Client: The target is the phosphohistidine phosphatase SixA, from the Terrabacteria group: MEIYFLRHGEAVDAPPGGSDAERELTEKGHRQSAKVAGWLTANKMGFDCIVCSGRKRAQQTAEPVAEALGMQIITDGRLSGGWLTVAALADLLEELGAPERVLLVGHEPDFSEMVELLTGGVIDMKKGALAAVRCDEVRAGEGIVALLLPPKWL

The starting binder is a nanobody, numbered sequentially along its chain: DVQLVESGGGLVNPGGSLRLSCAASGRSVSKDLVGWFRQAPGKEREFVVAIIRGLVITDAVSLEGRFTISRDNAKNTVYLQINSLRPEDTAVYYCASIRRPRTFGRDLEPQFDYWGQGTLVTVSS

Backbone model:
């Protein structure tokens, strides 16, 4: 199976007293998201599932990708920051029928930590970056880093 | 092998809220993909939102949080909360289910095996 990780694009800061969950993408963040969608389309990439954090900025990042690929968005709170363990990821993928290729849209440090747990690889995921892990099972140390695509190369 | 009955439709004012219910019988739908669709007069039926276990499924073009799906497995019932109702939300709302969806991509609607008869929501203009 292949697990793709997309870090949300650039987002505004929460105003004083504002909600982190409702932080929206900047104009640059929207452009980053559109570029990811364009890259996936140009390379004829497809997914069985798109799973996204409930945070506004992640949803806004996933929307142009899902639209370009004709996909629905699955929202899962385990991607919303601080809850993503190897066991949680394995449970999520089993609940979805063990997809062969999945896109996860979410946050740092969850994603770089998950890539390290799965592969031993230490990666730096910038906002709007895409990474992929290839593995037979969702298990610590069983995976290979198959892609790291910084937003500058989009 | 499952029957779905929608309820809770009616006439509401713009800006109001409504909660629709989809009561399932015949078997548990706790592990099913259960979705809400709607059909406005003269238009094709469109996907609104769905749930599988605790996972919410939405279209790429979000309805901006006005539609919230939830599930009560003890009652074998799925709910659709509609807030900030607008005249364009006027439609017949359908509940549908499938036990083992194959994909969450294009043509989600054709995968659904079981459909309710619908409940009418009318938002006055």

Where do they meet?

Consultant: The site centres on the target's Ile73–Asp76 strand and the Gly70–Gln72 loop leading into it. Nearby are Asp48, Cys49 and helical residues including Leu92, Glu95 and Leu96. The nanobody's CDR2 pairs with the strand backbone to backbone, while CDR3 lies against the loop. All structures and outcomes here are computed predictions, with no laboratory measurement behind them.

Client: The first trial puts glutamate in place of the binder's Leu108. Is affinity likely to rise or fall?

Consultant: It is predicted to fall sharply. Leu108, in CDR3, rests against the target's Gln72, and with glutamate the complex has no reliable placement. A charged group probably suits that sheltered contact poorly. The starting sequence remains our working design.

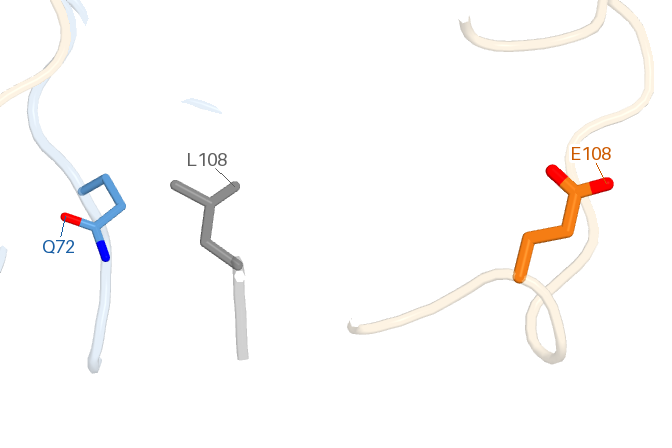
Glutamate in place of Leu108, overlaid on the earlier pose near Gln72, with the old side chain gray, the new one orange and the target blue. The close-ups each come from a single predicted structure, whose polar contacts are dashed; only those that persist from model to model count as bonds in the text.

Client: Does proline in place of Ile57 weaken or strengthen binding?

Consultant: It weakens predicted binding, so we keep isoleucine. This CDR2 residue lies against the target's Gln72 and Ile74, whereas the proline variant finds no dependable pose. Both neighbouring residues hydrogen-bond to the target's backbone, and proline's ring may distort that pairing.

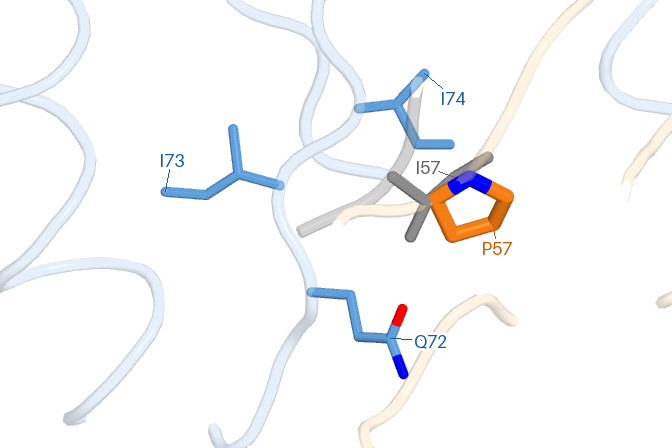
Proline in place of Ile57, beside the target's Gln72, Ile73 and Ile74.

Client: What would arginine in place of Phe104 do to target engagement?

Consultant: Engagement is expected to be much weaker. Phe104, in CDR3, nestles against the target's Cys49, Ile74 and Leu96, and its backbone bonds to Asp48 and Gln72. Arginine leaves the docking uncertain, plausibly because it brings a charge into a hydrophobic patch. Phenylalanine stays.

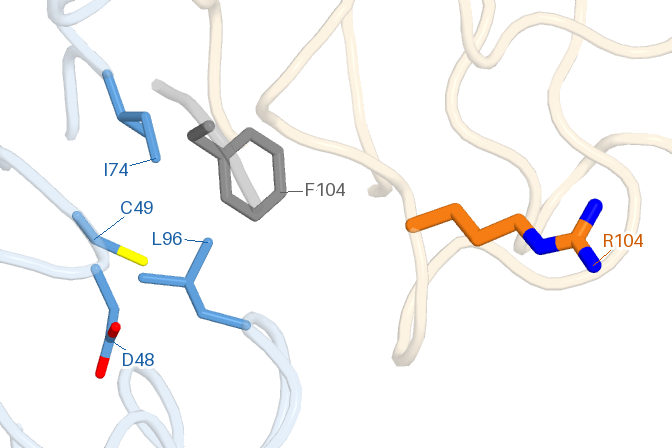
Arginine in place of Phe104, overlaid on the earlier pose by the target's Asp48, Cys49, Ile74 and Leu96.

Client: Take threonine in place of Val56 together with glutamate in place of Arg99. Is that a poorer binder than the working design?

Consultant: No, it is predicted to be better, and both mutations carry forward. Position 56, in CDR2, keeps its backbone hydrogen bond with the target's Thr75. Position 99, in CDR3, has no lasting target contact before or after. These contacts don't explain the gain, and neither mutation can be credited alone.

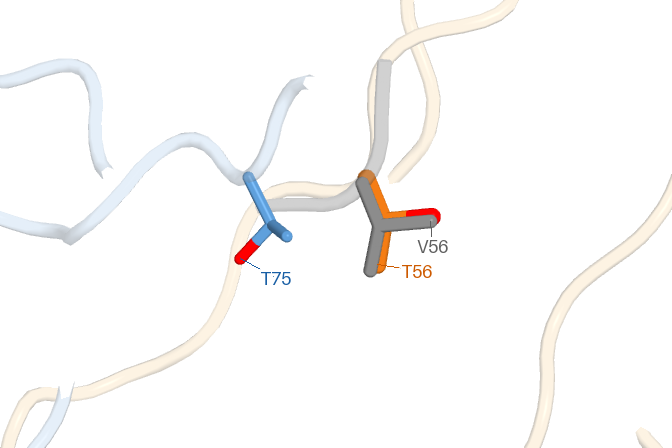
Threonine in place of Val56, next to the target's Thr75.

Client: With serine in place of the new Thr56, is binding worse?

Consultant: Yes, far worse in the prediction, so threonine remains. Thr56 pairs with the target's Thr75, but the serine variant has no convincing pose. Valine and threonine both branch at the beta carbon, which favors an extended strand. Serine lacks that branch, so side-chain shape may support this backbone contact.

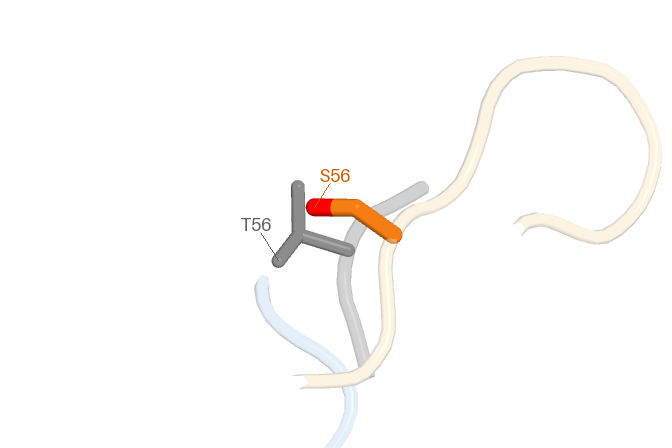
Serine in place of Thr56, with no target residue close enough to be drawn.

Client: What happens to binding with aspartate in place of Thr103?

Consultant: It likely drops steeply, and the mutation is set aside. Thr103, in CDR3, has no consistent contact in the working design, while aspartate just grazes the target's Asp48. Repulsion between the carboxylates is a reasonable inference, especially right beside Phe104.

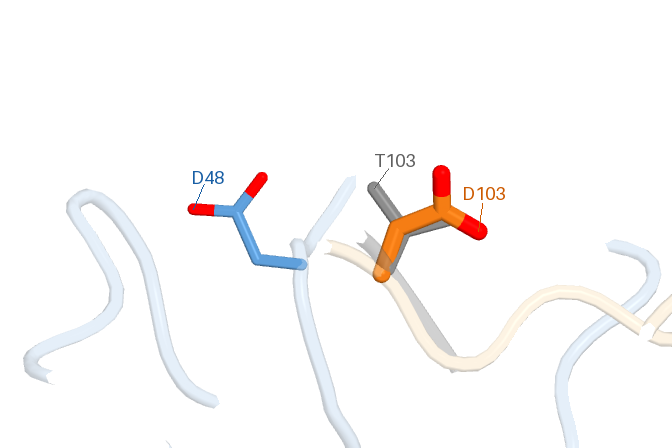
Aspartate in place of Thr103, near the target's Asp48.

Client: Would valine in place of Ile57, combined with isoleucine in place of Gly105, gain or lose affinity?

Consultant: The pair is likely to lose affinity and is not kept. Valine still meets the target's Gln72 and Ile74. Position 105, in CDR3, only brushes Gly70, Met71 and Gln72 with either residue. Elsewhere, the binder's Leu55 loses touch with the target's Leu92, and its Ala60 with Glu67. This trial alone cannot apportion the loss.

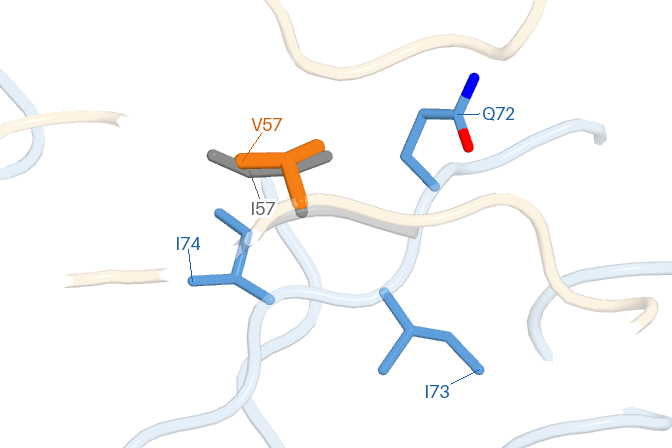
Valine in place of Ile57 in the double variant, with the target's Gln72, Ile73 and Ile74.

Client: Does lysine in place of Ile57 strengthen binding or weaken it?

Consultant: It greatly weakens modelled binding, so the working design stands. Isoleucine's fit against the target's Gln72 and Ile74 gives way to an uncertain pose. A long, charged side chain probably cannot replace a compact hydrophobic one here.

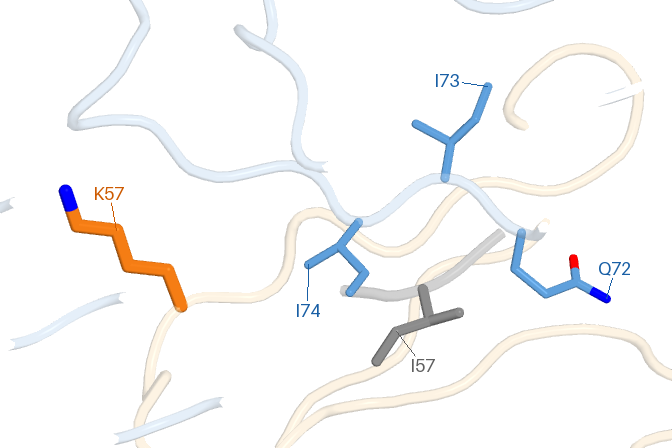
Lysine in place of Ile57, overlaid on the earlier pose by the target's Gln72, Ile73 and Ile74.

Client: What consequence do you predict for tyrosine in place of Asp59?

Consultant: Probably much weaker engagement, so aspartate stays. Asp59, in CDR2, hydrogen-bonds with the target's Gln72, and with tyrosine no trustworthy arrangement emerges. The ring may be too bulky, or the carboxylate may be needed; this mutation changes both things at once.

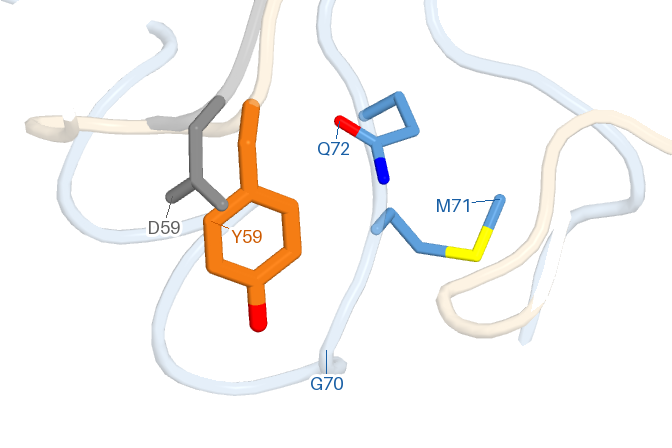
Tyrosine in place of Asp59, near the target's Gly70, Met71 and Gln72.

Client: Does glycine in place of Leu108 make a poorer binder?

Consultant: Yes, a far poorer one by prediction, and we retain leucine. Glycine removes the side chain that leans on the target's Gln72, and the pose becomes unreliable. Taken with glutamate, this suggests the position needs nonpolar bulk, beyond merely being uncharged.

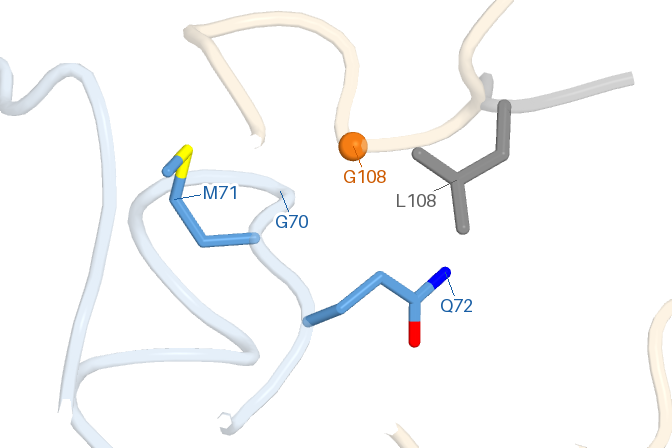
Glycine in place of Leu108, overlaid on the earlier pose by the target's Gly70, Met71 and Gln72.

Client: Is valine in place of Ile57, on its own, worse at binding than the working design?

Consultant: No, it is predicted to be far better and joins the working design. Valine keeps the contacts with the target's Gln72 and Ile74, and the binder's Thr103 now settles against Asp48. However, the binder's Leu55 slips away from Leu92 and Leu96, and its Arg106 loses a backbone hydrogen bond to Gln72. Those shifts hardly explain so large a gain, though a shorter branched side chain may seat the strand more comfortably.

The earlier double variant differs from this one only by isoleucine at 105, which makes that mutation the source of its predicted loss. There may be little room beside the target's loop.

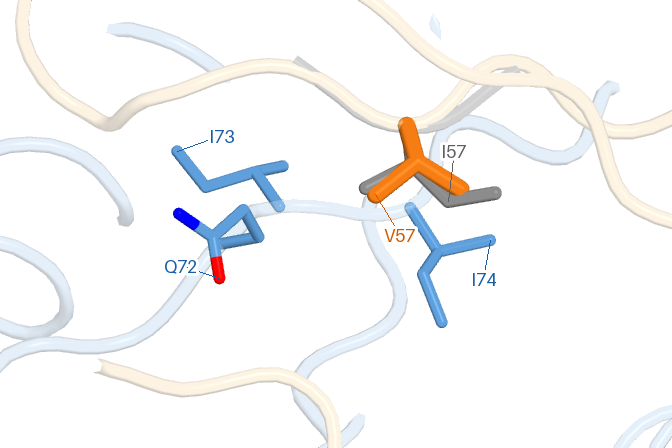
Valine in place of Ile57, beside the target's Gln72, Ile73 and Ile74.

Client: What happens with serine in place of Val57?

Consultant: Binding likely goes down a long way, so valine stays. Valine covers the target's Gln72 and Ile74, while serine yields no credible pose. Smallness alone seems insufficient: the residues that fare best here are hydrophobic and beta-branched.

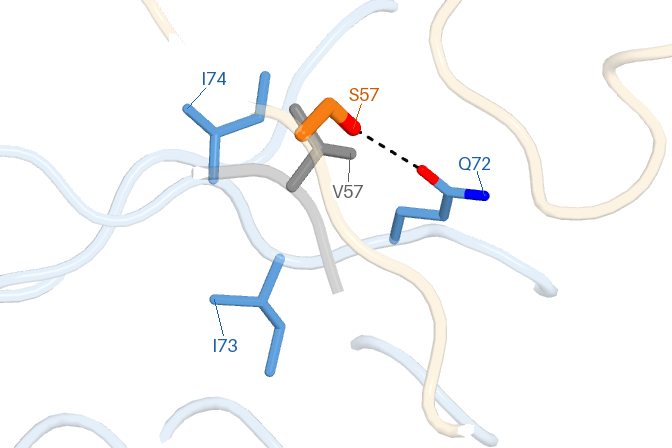
Serine in place of Val57, with the target's Gln72, Ile73 and Ile74.

Client: Is arginine in place of Leu55 likely to gain or lose affinity?

Consultant: It is likely to lose affinity and is not adopted. Leu55, in CDR2, sits against the target's Ile74 and Asp76. Arginine keeps those contacts, reaches Leu92 and forms salt bridges with Asp76 and Glu95. The binder's Arg53 also bridges to Glu95, and its Ile52 meets Leu96. But the new charge lies close to the target's Arg78. That repulsion, plus the cost of shedding water, may outweigh the additions.

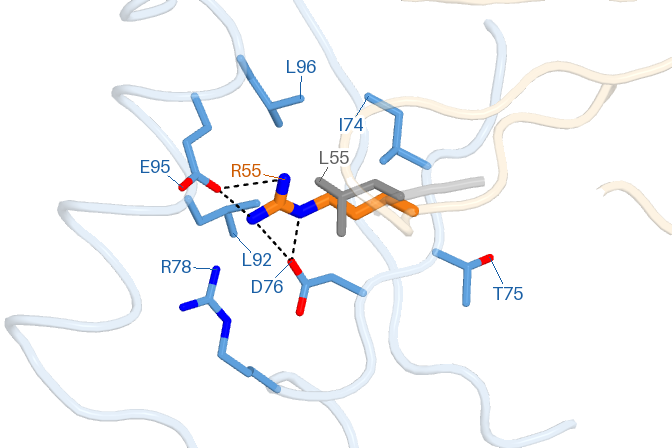
Arginine in place of Leu55, among the target's Ile74, Asp76, Arg78, Leu92 and Glu95.

Client: Does aspartate in place of Leu55 weaken or strengthen binding?

Consultant: It severely weakens computed binding, so leucine remains. The contacts with the target's Ile74 and Asp76 give way to an unsettled pose. A short acid offers little hydrophobic surface and would probably be repelled by Asp76 and Glu95.

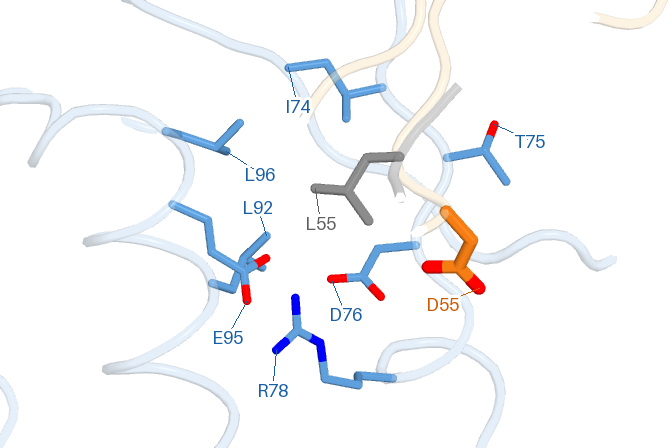
Aspartate in place of Leu55, overlaid on the earlier pose by the target's Ile74, Asp76, Arg78 and Glu95.

Client: What do you predict for isoleucine in place of Leu55?

Consultant: Probably far weaker engagement, leaving the working design unchanged. Isoleucine touches the target's Leu96 but gives up Ile74 and Asp76, and a new hydrogen bond from the binder's Thr58 to the Ile73 backbone does not compensate. These side chains are isomers, so branching near the backbone appears to be a poor fit here.

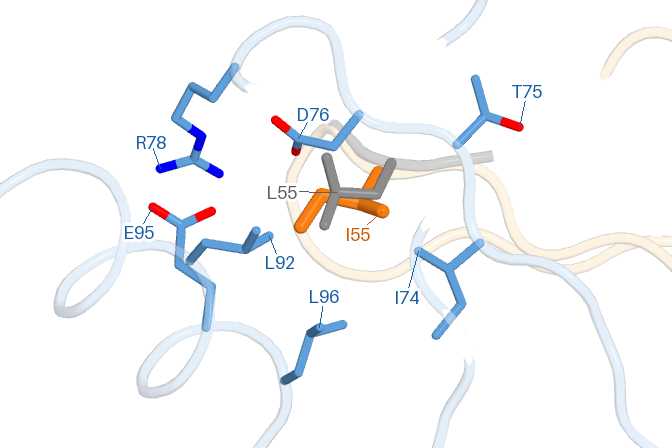
Isoleucine in place of Leu55, near the target's Ile74, Asp76 and Leu96.

Client: Does methionine in place of Leu55 give a poorer binder?

Consultant: No, a better one is predicted, and the mutation is kept. Methionine holds the target's Ile74 and Asp76 while extending to Leu92 and Leu96, although the binder's Thr103 loses its contact with Asp48. A flexible, unbranched chain seems to span this patch without arginine's charge.

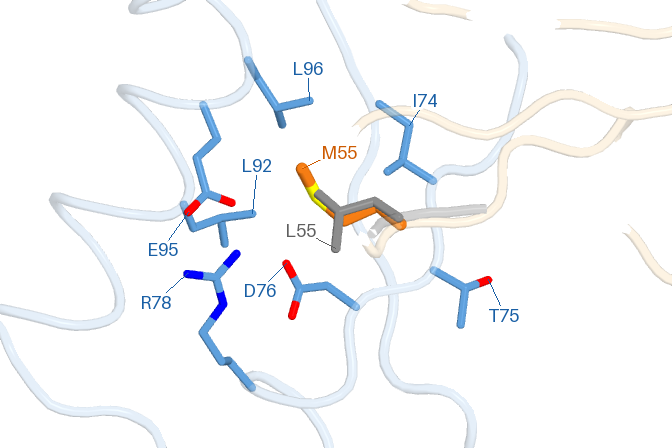
Methionine in place of Leu55, among the target's Ile74, Asp76, Leu92 and Leu96.

Client: Is binding worse with methionine in place of Leu108?

Consultant: No, it is predicted to be about equivalent, so leucine stays. Methionine rests on the target's Gln72 just as leucine does. The binder's Asp59 switches to a backbone hydrogen bond with Gln72, while Phe104 loses its backbone bond to Asp48 and Gly105 its bond to Gln72. Either sizeable nonpolar residue appears to serve.

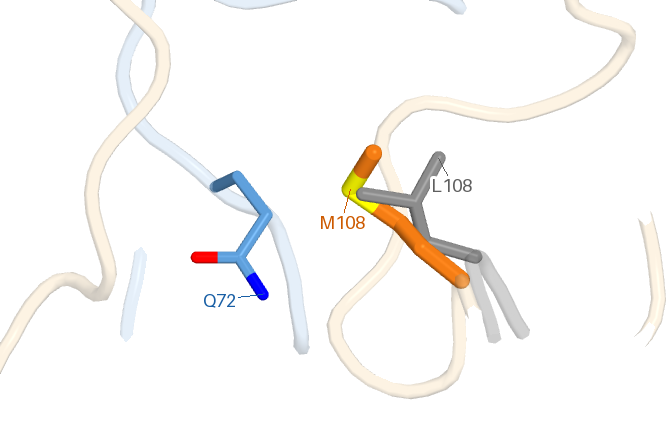
Methionine in place of Leu108, beside the target's Gln72.

Client: Which design comes out best overall?

Consultant: The working design, with methionine in place of Leu55, threonine in place of Val56, valine in place of Ile57 and glutamate in place of Arg99. It is predicted to bind far better than the start, with a confidently modelled interface.

Its sequence is: DVQLVESGGGLVNPGGSLRLSCAASGRSVSKDLVGWFRQAPGKEREFVVAIIRGMTVTDAVSLEGRFTISRDNAKNTVYLQINSLRPEDTAVYYCASIERPRTFGRDLEPQFDYWGQGTLVTVSS

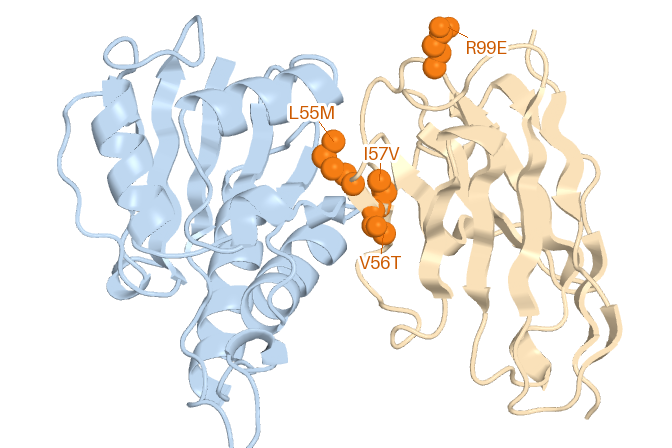
The final complex, with the target pale blue, the binder pale orange and the side chains that differ from the start as orange spheres.

Client: So what does this target want from a binder?

Consultant: The predictions favor backbone pairing flanked by well-fitted nonpolar side chains. The binder's Thr56 and Thr58 pair with the target's Thr75 and Ile73, with beta-branched residues preferred at 56 and 57, particularly valine at 57. The hydrophobic surface around the target's Ile74 and Leu96 suits flexible methionine at 55 and aromatic Phe104. Around the target's Gln72, the predictions favor hydrogen-bonding Asp59, tiny Gly105, and leucine or methionine at 108.

They disfavor the charges tried at binder positions 55, 57, 104 and 108, even where salt bridges form, and an acid at 103 facing the target's Asp48. They also argue against added bulk at 59 or 105, isoleucine at 55, proline at 57, and trimming 56 or 57 to serine or 108 to glycine.